Our target was TssJ, a lipoprotein of the type VI secretion system in Gammaproteobacteria. The site spread across several strands, their neighbouring loops and helical segments, mixing hydrophobic surface with charged side chains and exposed backbone.

The target sequence was: MASLAQKLGFIFLALMLSGCGVADRVGSRFDDTWAGDLFANPERVQVAVEAGDSVNPDVDGDPLSVVVRIYQLTERPPFATASPRQLWRDDEAALGDSLLSRRELTVLPGERAVDTAALAPRAQFVGVAAFFRNTVSGAWHVLFDAEALREGGWLGASDGVRLRLVGDRIEVERGENLLSE

We ranked variants of a 70-residue, three-helix minibinder, starting from: SDEDMLEWLKIQLYFSKMARSIKKGDLDAAAGHFAKFQKYVAEAGSEFTEQEKALMALLDLLRYLEAAAQ

Structure prediction before any mutation:
């Protein structure tokens, strides 16, 4: 019973979830200043995000999409201590000189998105923030050491960080979260 | 109301509403929700991407084709 409109609509959703168009609106200006260093360092940051069917529930329990931002950073304290509202409103101010790169995805419940970007030459950390409706649990952001990712073999084009968004929290499937207890 | 919601929740709500409307085959509602999604992304400080403009035009075309098939 899928109509032509439904079939074309699913193609539309797949294009939105590719990550290319959404990521371009937030952070592309940070990436282009290091072209010469990319030749010397071919490493990439891949972040795969899979949202559960019941992710980010509203007050009625209906799942909502999640905005996810991916940062490359020179140091960890500004990201580790920022509030969700500080990052949302002005992450350039909140992260200051630590901020090297910013990318953004919007992930639908039950869907998966993958973002891949060149590793910035001075990047020491990769930070991921998910803007859940409820951030009280403290599991709304995670942080990875770039050297640890390198040593694990996870800076290649086909491998990387793997995350699940479950309820109001990020669960790390691959990568060592520096912000976990 | 929309005015009382966290800034990012408006984006997340209307993207979800768009997707649900597409799954039900209600392309008029989907286009309305996508326009609100774009509005709230712009209010958060981003320009519309060329992909977002193209996606709006694609939704308008799909709505036209659906209406013509009636």
């Amino acid at each position: 019973m899928a109509s032509l409109a439904q079939k074309l609509g699913f193609i539309f959703l797949a294009l939105m979830l590719s990550g290319c168009g959404v990521a371009d609106r937030v952070g592309s200006r940070f990436d282009d200043t290091w072209a010469g260093d990319l030749f010397a360092n071919p490493e990439r940051v891949q972040v795969a995000v899979e949202a559960g069917d019941s992710v980010n529930p509203d007050v009625d329990g209906d799942p909502l999409s999640v905005v996810v931002r991916i940062y490359q950073l020179t140091e960890r304290p500004p990201f580790a201590t920022a509030s969700p509202r500080q990052l949302w409103r002005d992450d350039e101010a909140a992260l200051g000189d630590s901020l090297l790169s910013r990318r953004e995805l919007t992930v639908l419940p039950g869907e998966r998105a993958v973002d891949t970007a060149a590793l910035a030459p001075r990047a020491q950390f990769v930070g991921v923030a998910a803007f859940f409706r409820n951030t009280v649990s403290g599991a709304w952001h995670v942080l990875f050491d770039a050297e640890a990712l390198r040593e694990g073999g996870w800076l290649g084009a086909s491998d990387g960080v793997r995350l699940r968004l479950v309820g109001d929290r990020i669960e790390v499937e691959r990568g060592e979260n520096l912000l976990s207890e | 109301s929309d005015e009382d919601m966290l800034e990012w929740l408006k984006i997340q709500l209307y993207f979800s509403k768009m997707a649900r409307s597409i799954k039900k085959g209600d392309l008029d509602a989907a286009a309305g929700h996508f326009a609100k999604f774009q509005k709230y992304v712009a209010e958060a400080g981003s320009e519309f991407t060329e992909q977002e403009k193209a996606l709006m035009a694609l939704l308008d075309l799909l709505r036209y084709l659906e209406a013509a098939a009636q």

Nothing here was measured; every structure and every effect on binding was predicted. Each round was compared with the best design so far, which we call the template.

The first mutant had glutamine in place of Glu7, and predicted target binding was diminished. From the binder's first helix, the glutamate had lain against the target's Trp88, hydrogen-bonded to it and formed a salt bridge with Arg89. Glutamine has a similar shape but no charge, which suggests that the charge mattered, although the variant could not be placed reliably.

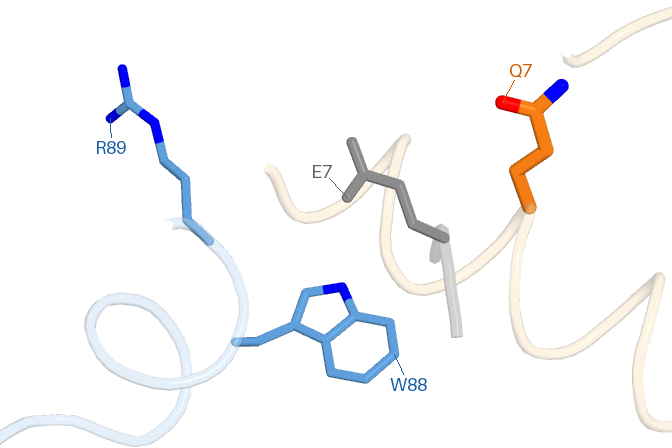
Glutamine in place of Glu7, with the old side chain gray, the new one orange, and target residues Trp88 and Arg89 blue. Throughout, dashed lines are the polar contacts of just the one model drawn; the description keeps to bonds found in a majority of the models.

In round two, the predicted effect of aspartate in place of Glu7 and leucine in place of Ala19 was detrimental. Aspartate keeps the charge but shortens the reach toward the target's Arg89, while leucine adds bulk where the first helix met the target's Leu108. With no dependable pose, we could blame either mutation.

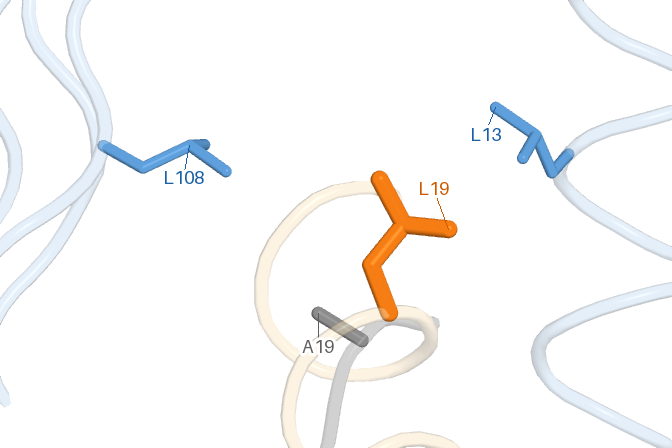
Leucine in place of Ala19, with target residues Leu13 and Leu108.

Were the binder to take on valine in place of Met18 and arginine in place of Ser46, round three predicted, binding would improve. Position 18, in the first helix, had no lasting target contact before or after. In the loop, where serine had also lacked one, arginine formed a salt bridge with the target's Glu104, despite lying near its positive Arg69. Elsewhere, binder Gln51 gained a hydrogen bond to the backbone of target Thr106, while binder Arg20 and Ala44 lost contacts. The bridge was a plausible cause, though neither mutation was tried alone. Both entered the template.

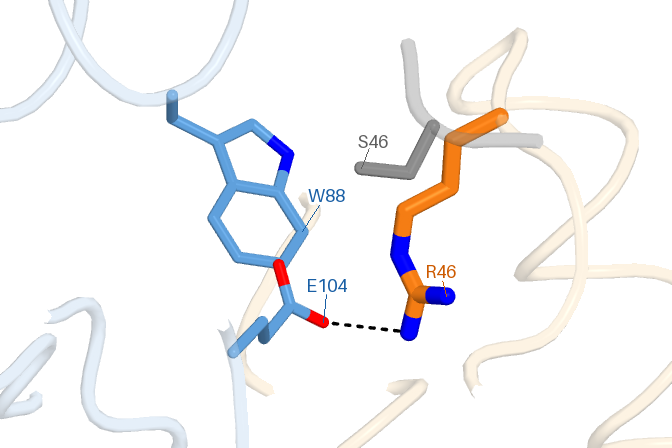
Arginine in place of Ser46, with target Trp88 and Glu104, the old binder laid onto the new pose.

The next mutant had glutamate in place of Trp8 and leucine in place of Ser16; predicted binding was greatly diminished. In the first helix, Trp8 had nestled against the target's Pro84, Trp88 and Phe131 and hydrogen-bonded to the backbone of Phe131 and Phe132. Binder Ser16 had hydrogen-bonded to target Ser65. No trustworthy pose emerged, perhaps because both the ring and the hydroxyl were gone.

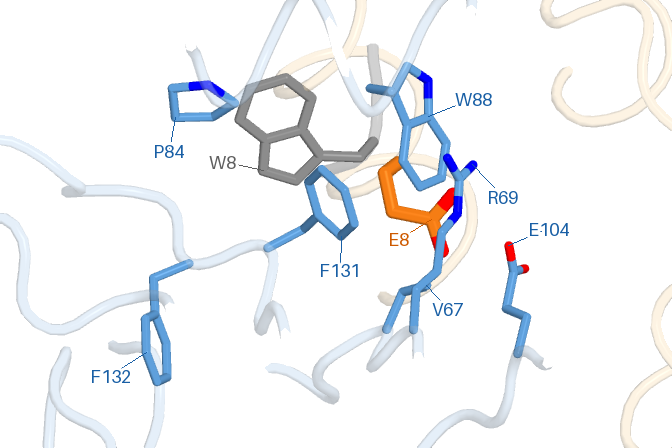
Glutamate in place of Trp8, overlaid on the earlier pose, with target residues including Pro84, Trp88 and Phe131.

In round five, the computed effect of leucine in place of Phe15 was strongly detrimental. This first-helix ring had rested on the target's Thr106 and Leu108. The variant's placement was uncertain, but leucine is also hydrophobic, so the size or flatness of the ring probably counted.

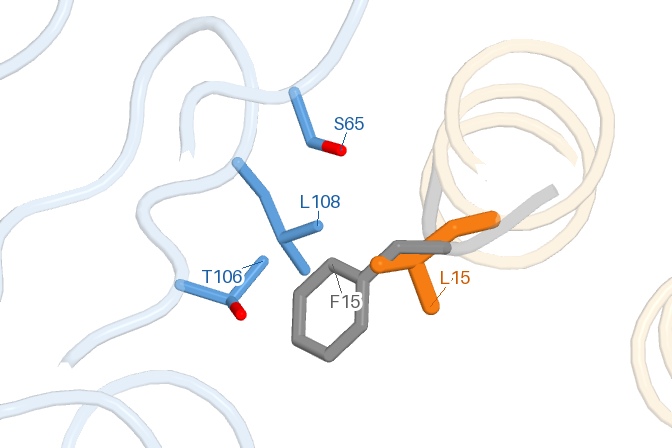
Leucine in place of Phe15, with target Ser65, Thr106 and Leu108.

Were the binder to take on valine in place of Leu62, the expected result would be a large loss of binding. This third-helix leucine had only grazed the target's Leu8, and the variant had no reliable pose, so the contacts did not explain the loss. Valine's poorer fit to helices may have contributed.

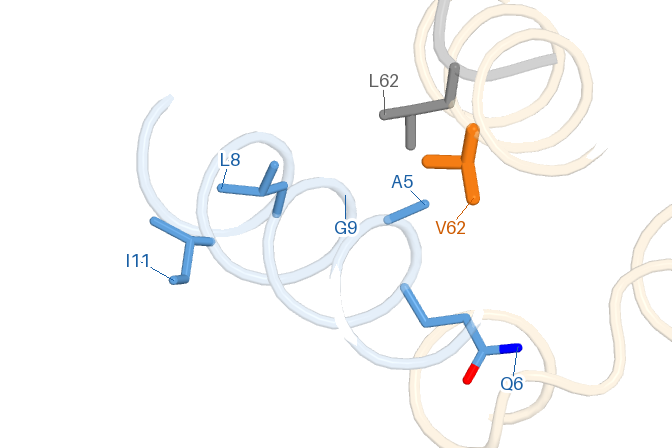
Valine in place of Leu62, with target residues including Ala5, Leu8 and Gly9.

Round seven's mutant carried glutamate in place of both Trp8 and Ile11, and modelled binding fell sharply. Both first-helix residues had leaned on the target's Trp88. Putting charges against that hydrophobic surface was probably costly, but no clear complex formed, and we could not separate the mutations.

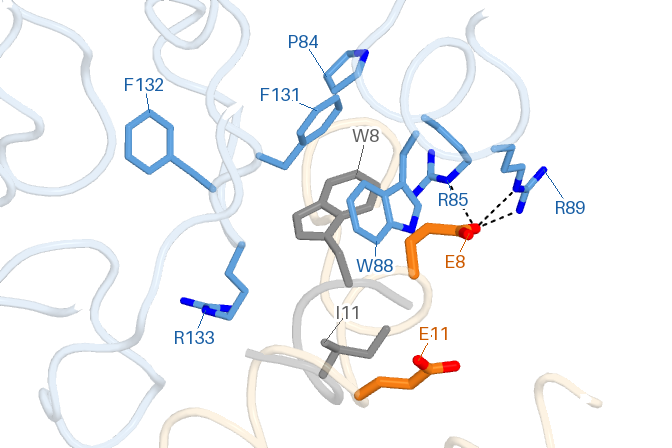
Glutamate in place of Trp8 and Ile11, with target residues including Pro84, Trp88 and Phe131.

The predicted effect of lysine in place of Thr49 and threonine in place of Gln51 was severely detrimental. The binder's loop residue Thr49 had touched target Glu104, and Gln51, in the third helix, had reached the backbone of target Thr106. Threonine might be too short for that hydrogen bond, or lysine too long for the loop's position; the pose was too uncertain to say.

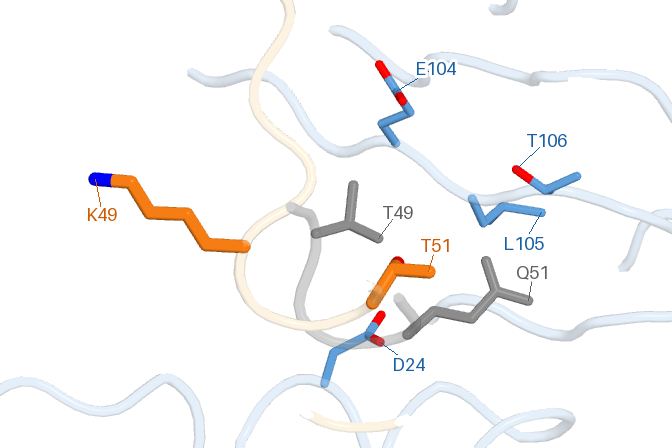
Lysine in place of Thr49 and threonine in place of Gln51, overlaid on the earlier pose, with target Asp24, Glu104, Leu105 and Thr106.

With glutamate in place of Lys23 and methionine in place of Arg46, round nine predicted, the binder would lose much of its binding. In the template, first-helix Lys23 paired with target Glu111, and Arg46 with target Glu104. Reversing one charge and removing the other presumably broke those salt bridges, though no convincing pose was available to check.

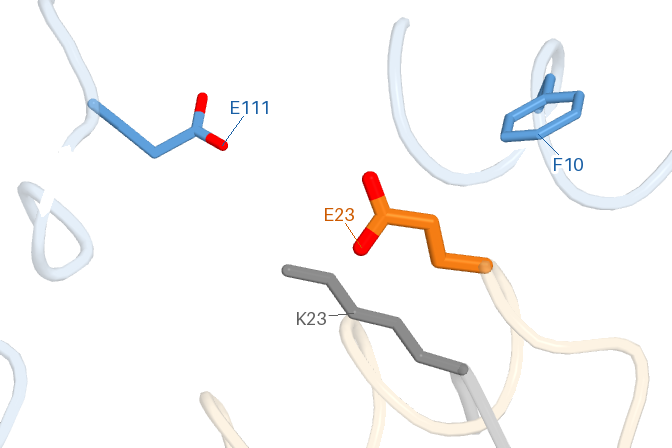
Glutamate in place of Lys23, with target Phe10 and Glu111.

The tenth mutant had valine in place of Glu7; computed binding was greatly diminished. By now this glutamate bridged to both Arg85 and Arg89 of the target. Valine offers no charge and suits helices less well, and the variant found no settled position. Together with the earlier replacements, this suggested a need for a long, acidic side chain.

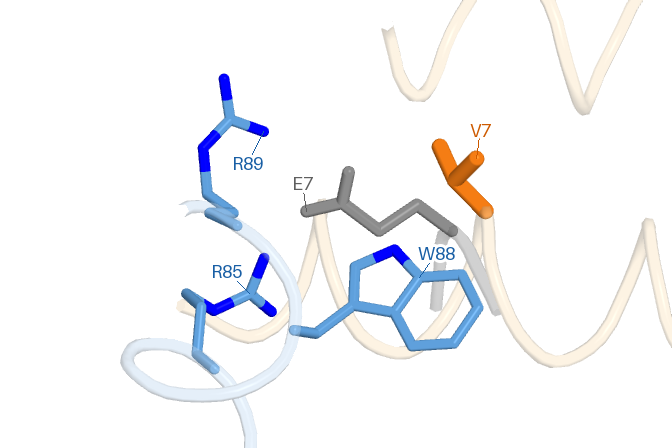
Valine in place of Glu7, overlaid on the earlier pose, with target Arg85, Trp88 and Arg89.

In round eleven, the effect of arginine in place of Phe34 on predicted binding was strongly favorable. Neither side chain at this second-helix position held on to the target, so direct contacts offered no explanation. Elsewhere, binder Ser16, Arg46 and Thr49 gained packing against target Leu64, Trp88 and Leu105, respectively, and Arg46 no longer sat close to target Arg69. Binder Leu13 lost some packing and Ser16 a hydrogen bond. The mutation may have subtly reseated the binder, and it joined the template.

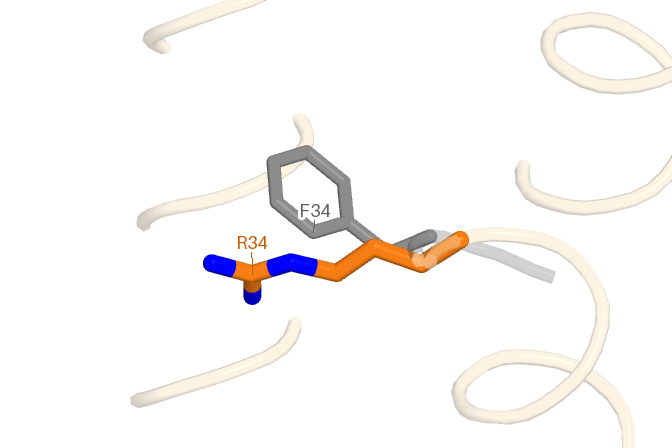
Arginine in place of Phe34, with no target residue close enough to be drawn.

Were the binder to take on arginine in place of Thr49 and tryptophan in place of Leu58, the predicted result would be a large loss of binding. Thr49 had fitted against the target's Glu104 and Leu105 and hydrogen-bonded to Thr106. Third-helix Leu58 had met the target helix at Gly9, Phe12 and Leu13. Either larger replacement could have crowded its site, though the variant's pose remained unresolved.

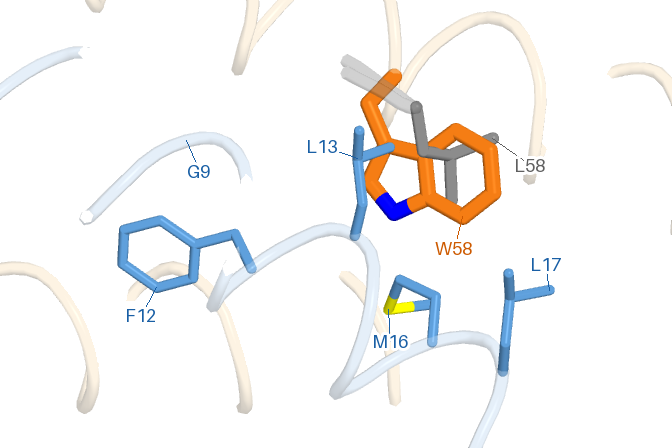
Tryptophan in place of Leu58, with target residues including Gly9, Phe12 and Leu13.

The next mutant had glutamate in place of Leu9 and tyrosine in place of Leu13, and predicted binding was enhanced. Both positions lay in the first helix. Leu9 had touched the target's Leu64 and Arg133; glutamate gave up the former, kept the latter and added a salt bridge to it. Binder Leu13 had merely brushed target Asp58 and Leu64, whereas tyrosine settled against Leu64. Charge pairing and fuller packing may both have helped, and the mutations went into the template together.

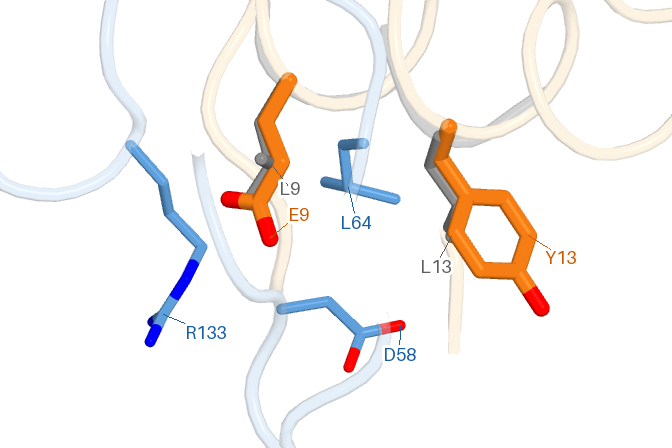
Glutamate in place of Leu9 and tyrosine in place of Leu13, with target Asp58, Leu64 and Arg133.

In round fourteen, the modelled effect of lysine in place of Ala42 was roughly neutral. Neither residue at this second-helix position engaged the target consistently, which may be why it mattered little. The template kept its alanine.

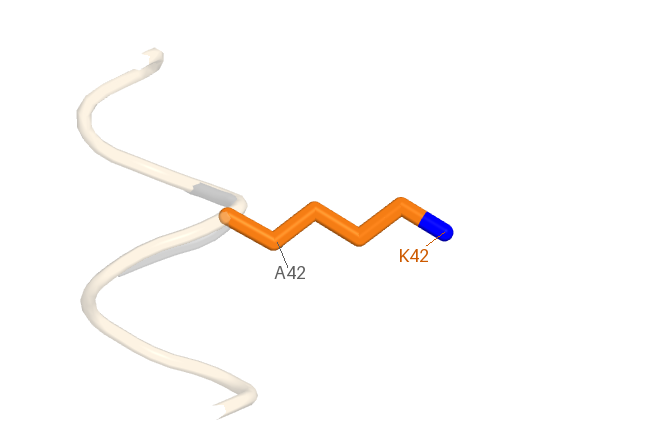
Lysine in place of Ala42, with no target residue near enough to show.

With aspartate in place of Trp8 and valine in place of Arg20, the binder would be expected to bind far more weakly. Beyond removing the tryptophan's packing, this replaced a first-helix arginine that had hydrogen-bonded to the backbone of target Pro63. Every variant with an acid at position 8 fared much worse and lacked a credible pose, but each carried another mutation too.

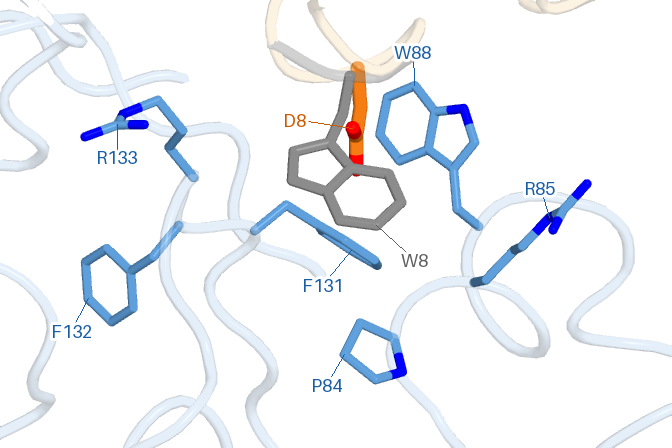
Aspartate in place of Trp8, overlaid on the earlier pose, with target residues including Pro84, Trp88 and Phe131.

Round sixteen's mutant had phenylalanine in place of Lys23 and glutamate in place of Thr49; predicted binding was diminished. Lys23 had by now rested against target Leu13, whereas phenylalanine found no stable partner. Glutamate added packing and a backbone hydrogen bond at target Thr106 but lost threonine's contact with Glu104, possibly through charge repulsion. Binder Ala44, Gln51 and Glu52 also lost contacts, so the local gains did not add up to a better design.

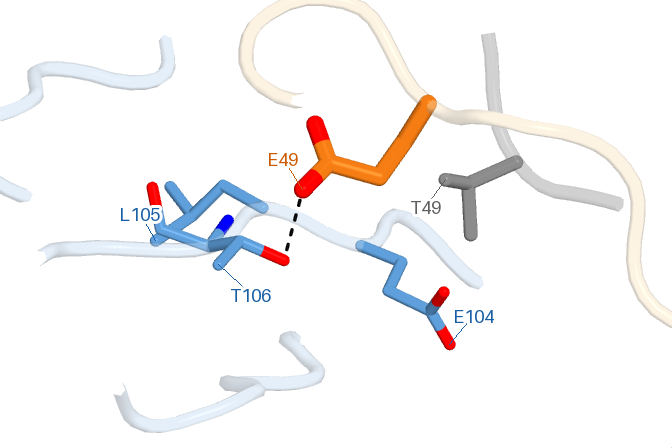
Glutamate in place of Thr49, with target Glu104, Leu105 and Thr106.

The best design was therefore the template from round thirteen, with valine in place of Met18, arginine in place of both Ser46 and Phe34, glutamate in place of Leu9 and tyrosine in place of Leu13. It was predicted to bind far better than the start, with a confidently modelled interface.

Its sequence was: SDEDMLEWEKIQYYFSKVARSIKKGDLDAAAGHRAKFQKYVAEAGREFTEQEKALMALLDLLRYLEAAAQ

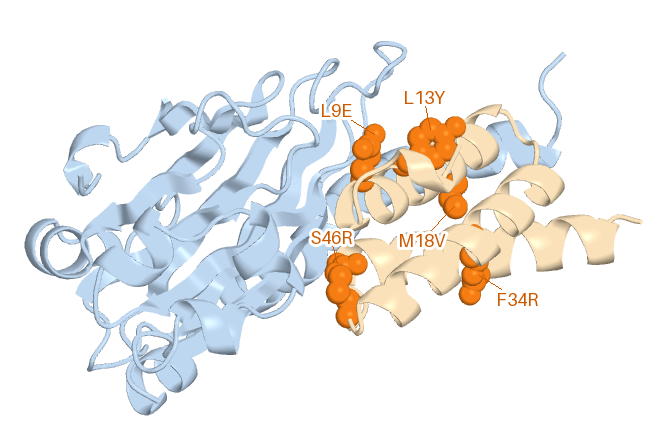
The whole final complex, with the target pale blue, the binder pale orange, and side chains that differ from the start as orange spheres.

So what did TssJ want from a binder? The predictions favored a first helix with a long acid at position 7 facing target Arg89, tryptophan at 8 and a hydrophobic residue at 11 against target Trp88, and an aromatic ring at 15 over target Thr106 and Leu108. As a pair, they favored glutamate at 9 beside target Arg133 and tyrosine at 13 on target Leu64. Binder Gln12, never varied, joined Ser16 and Arg20 in hydrogen-bonding to the target's backbone.

Beyond that helix, they favored designs with arginine at 46 near target Glu104, threonine at 49 and glutamine at 51 along the same strand, and leucines at 58 and 62 against the target's helix. Arginine at 34 helped without steady contact. They argued against removing paired charges, putting acids on the hydrophobic patch, shrinking residues 15 or 62, and enlarging 49 and 58 together. That advice was firmest at positions 7, 15, 34 and 62, where single mutations isolated the effect.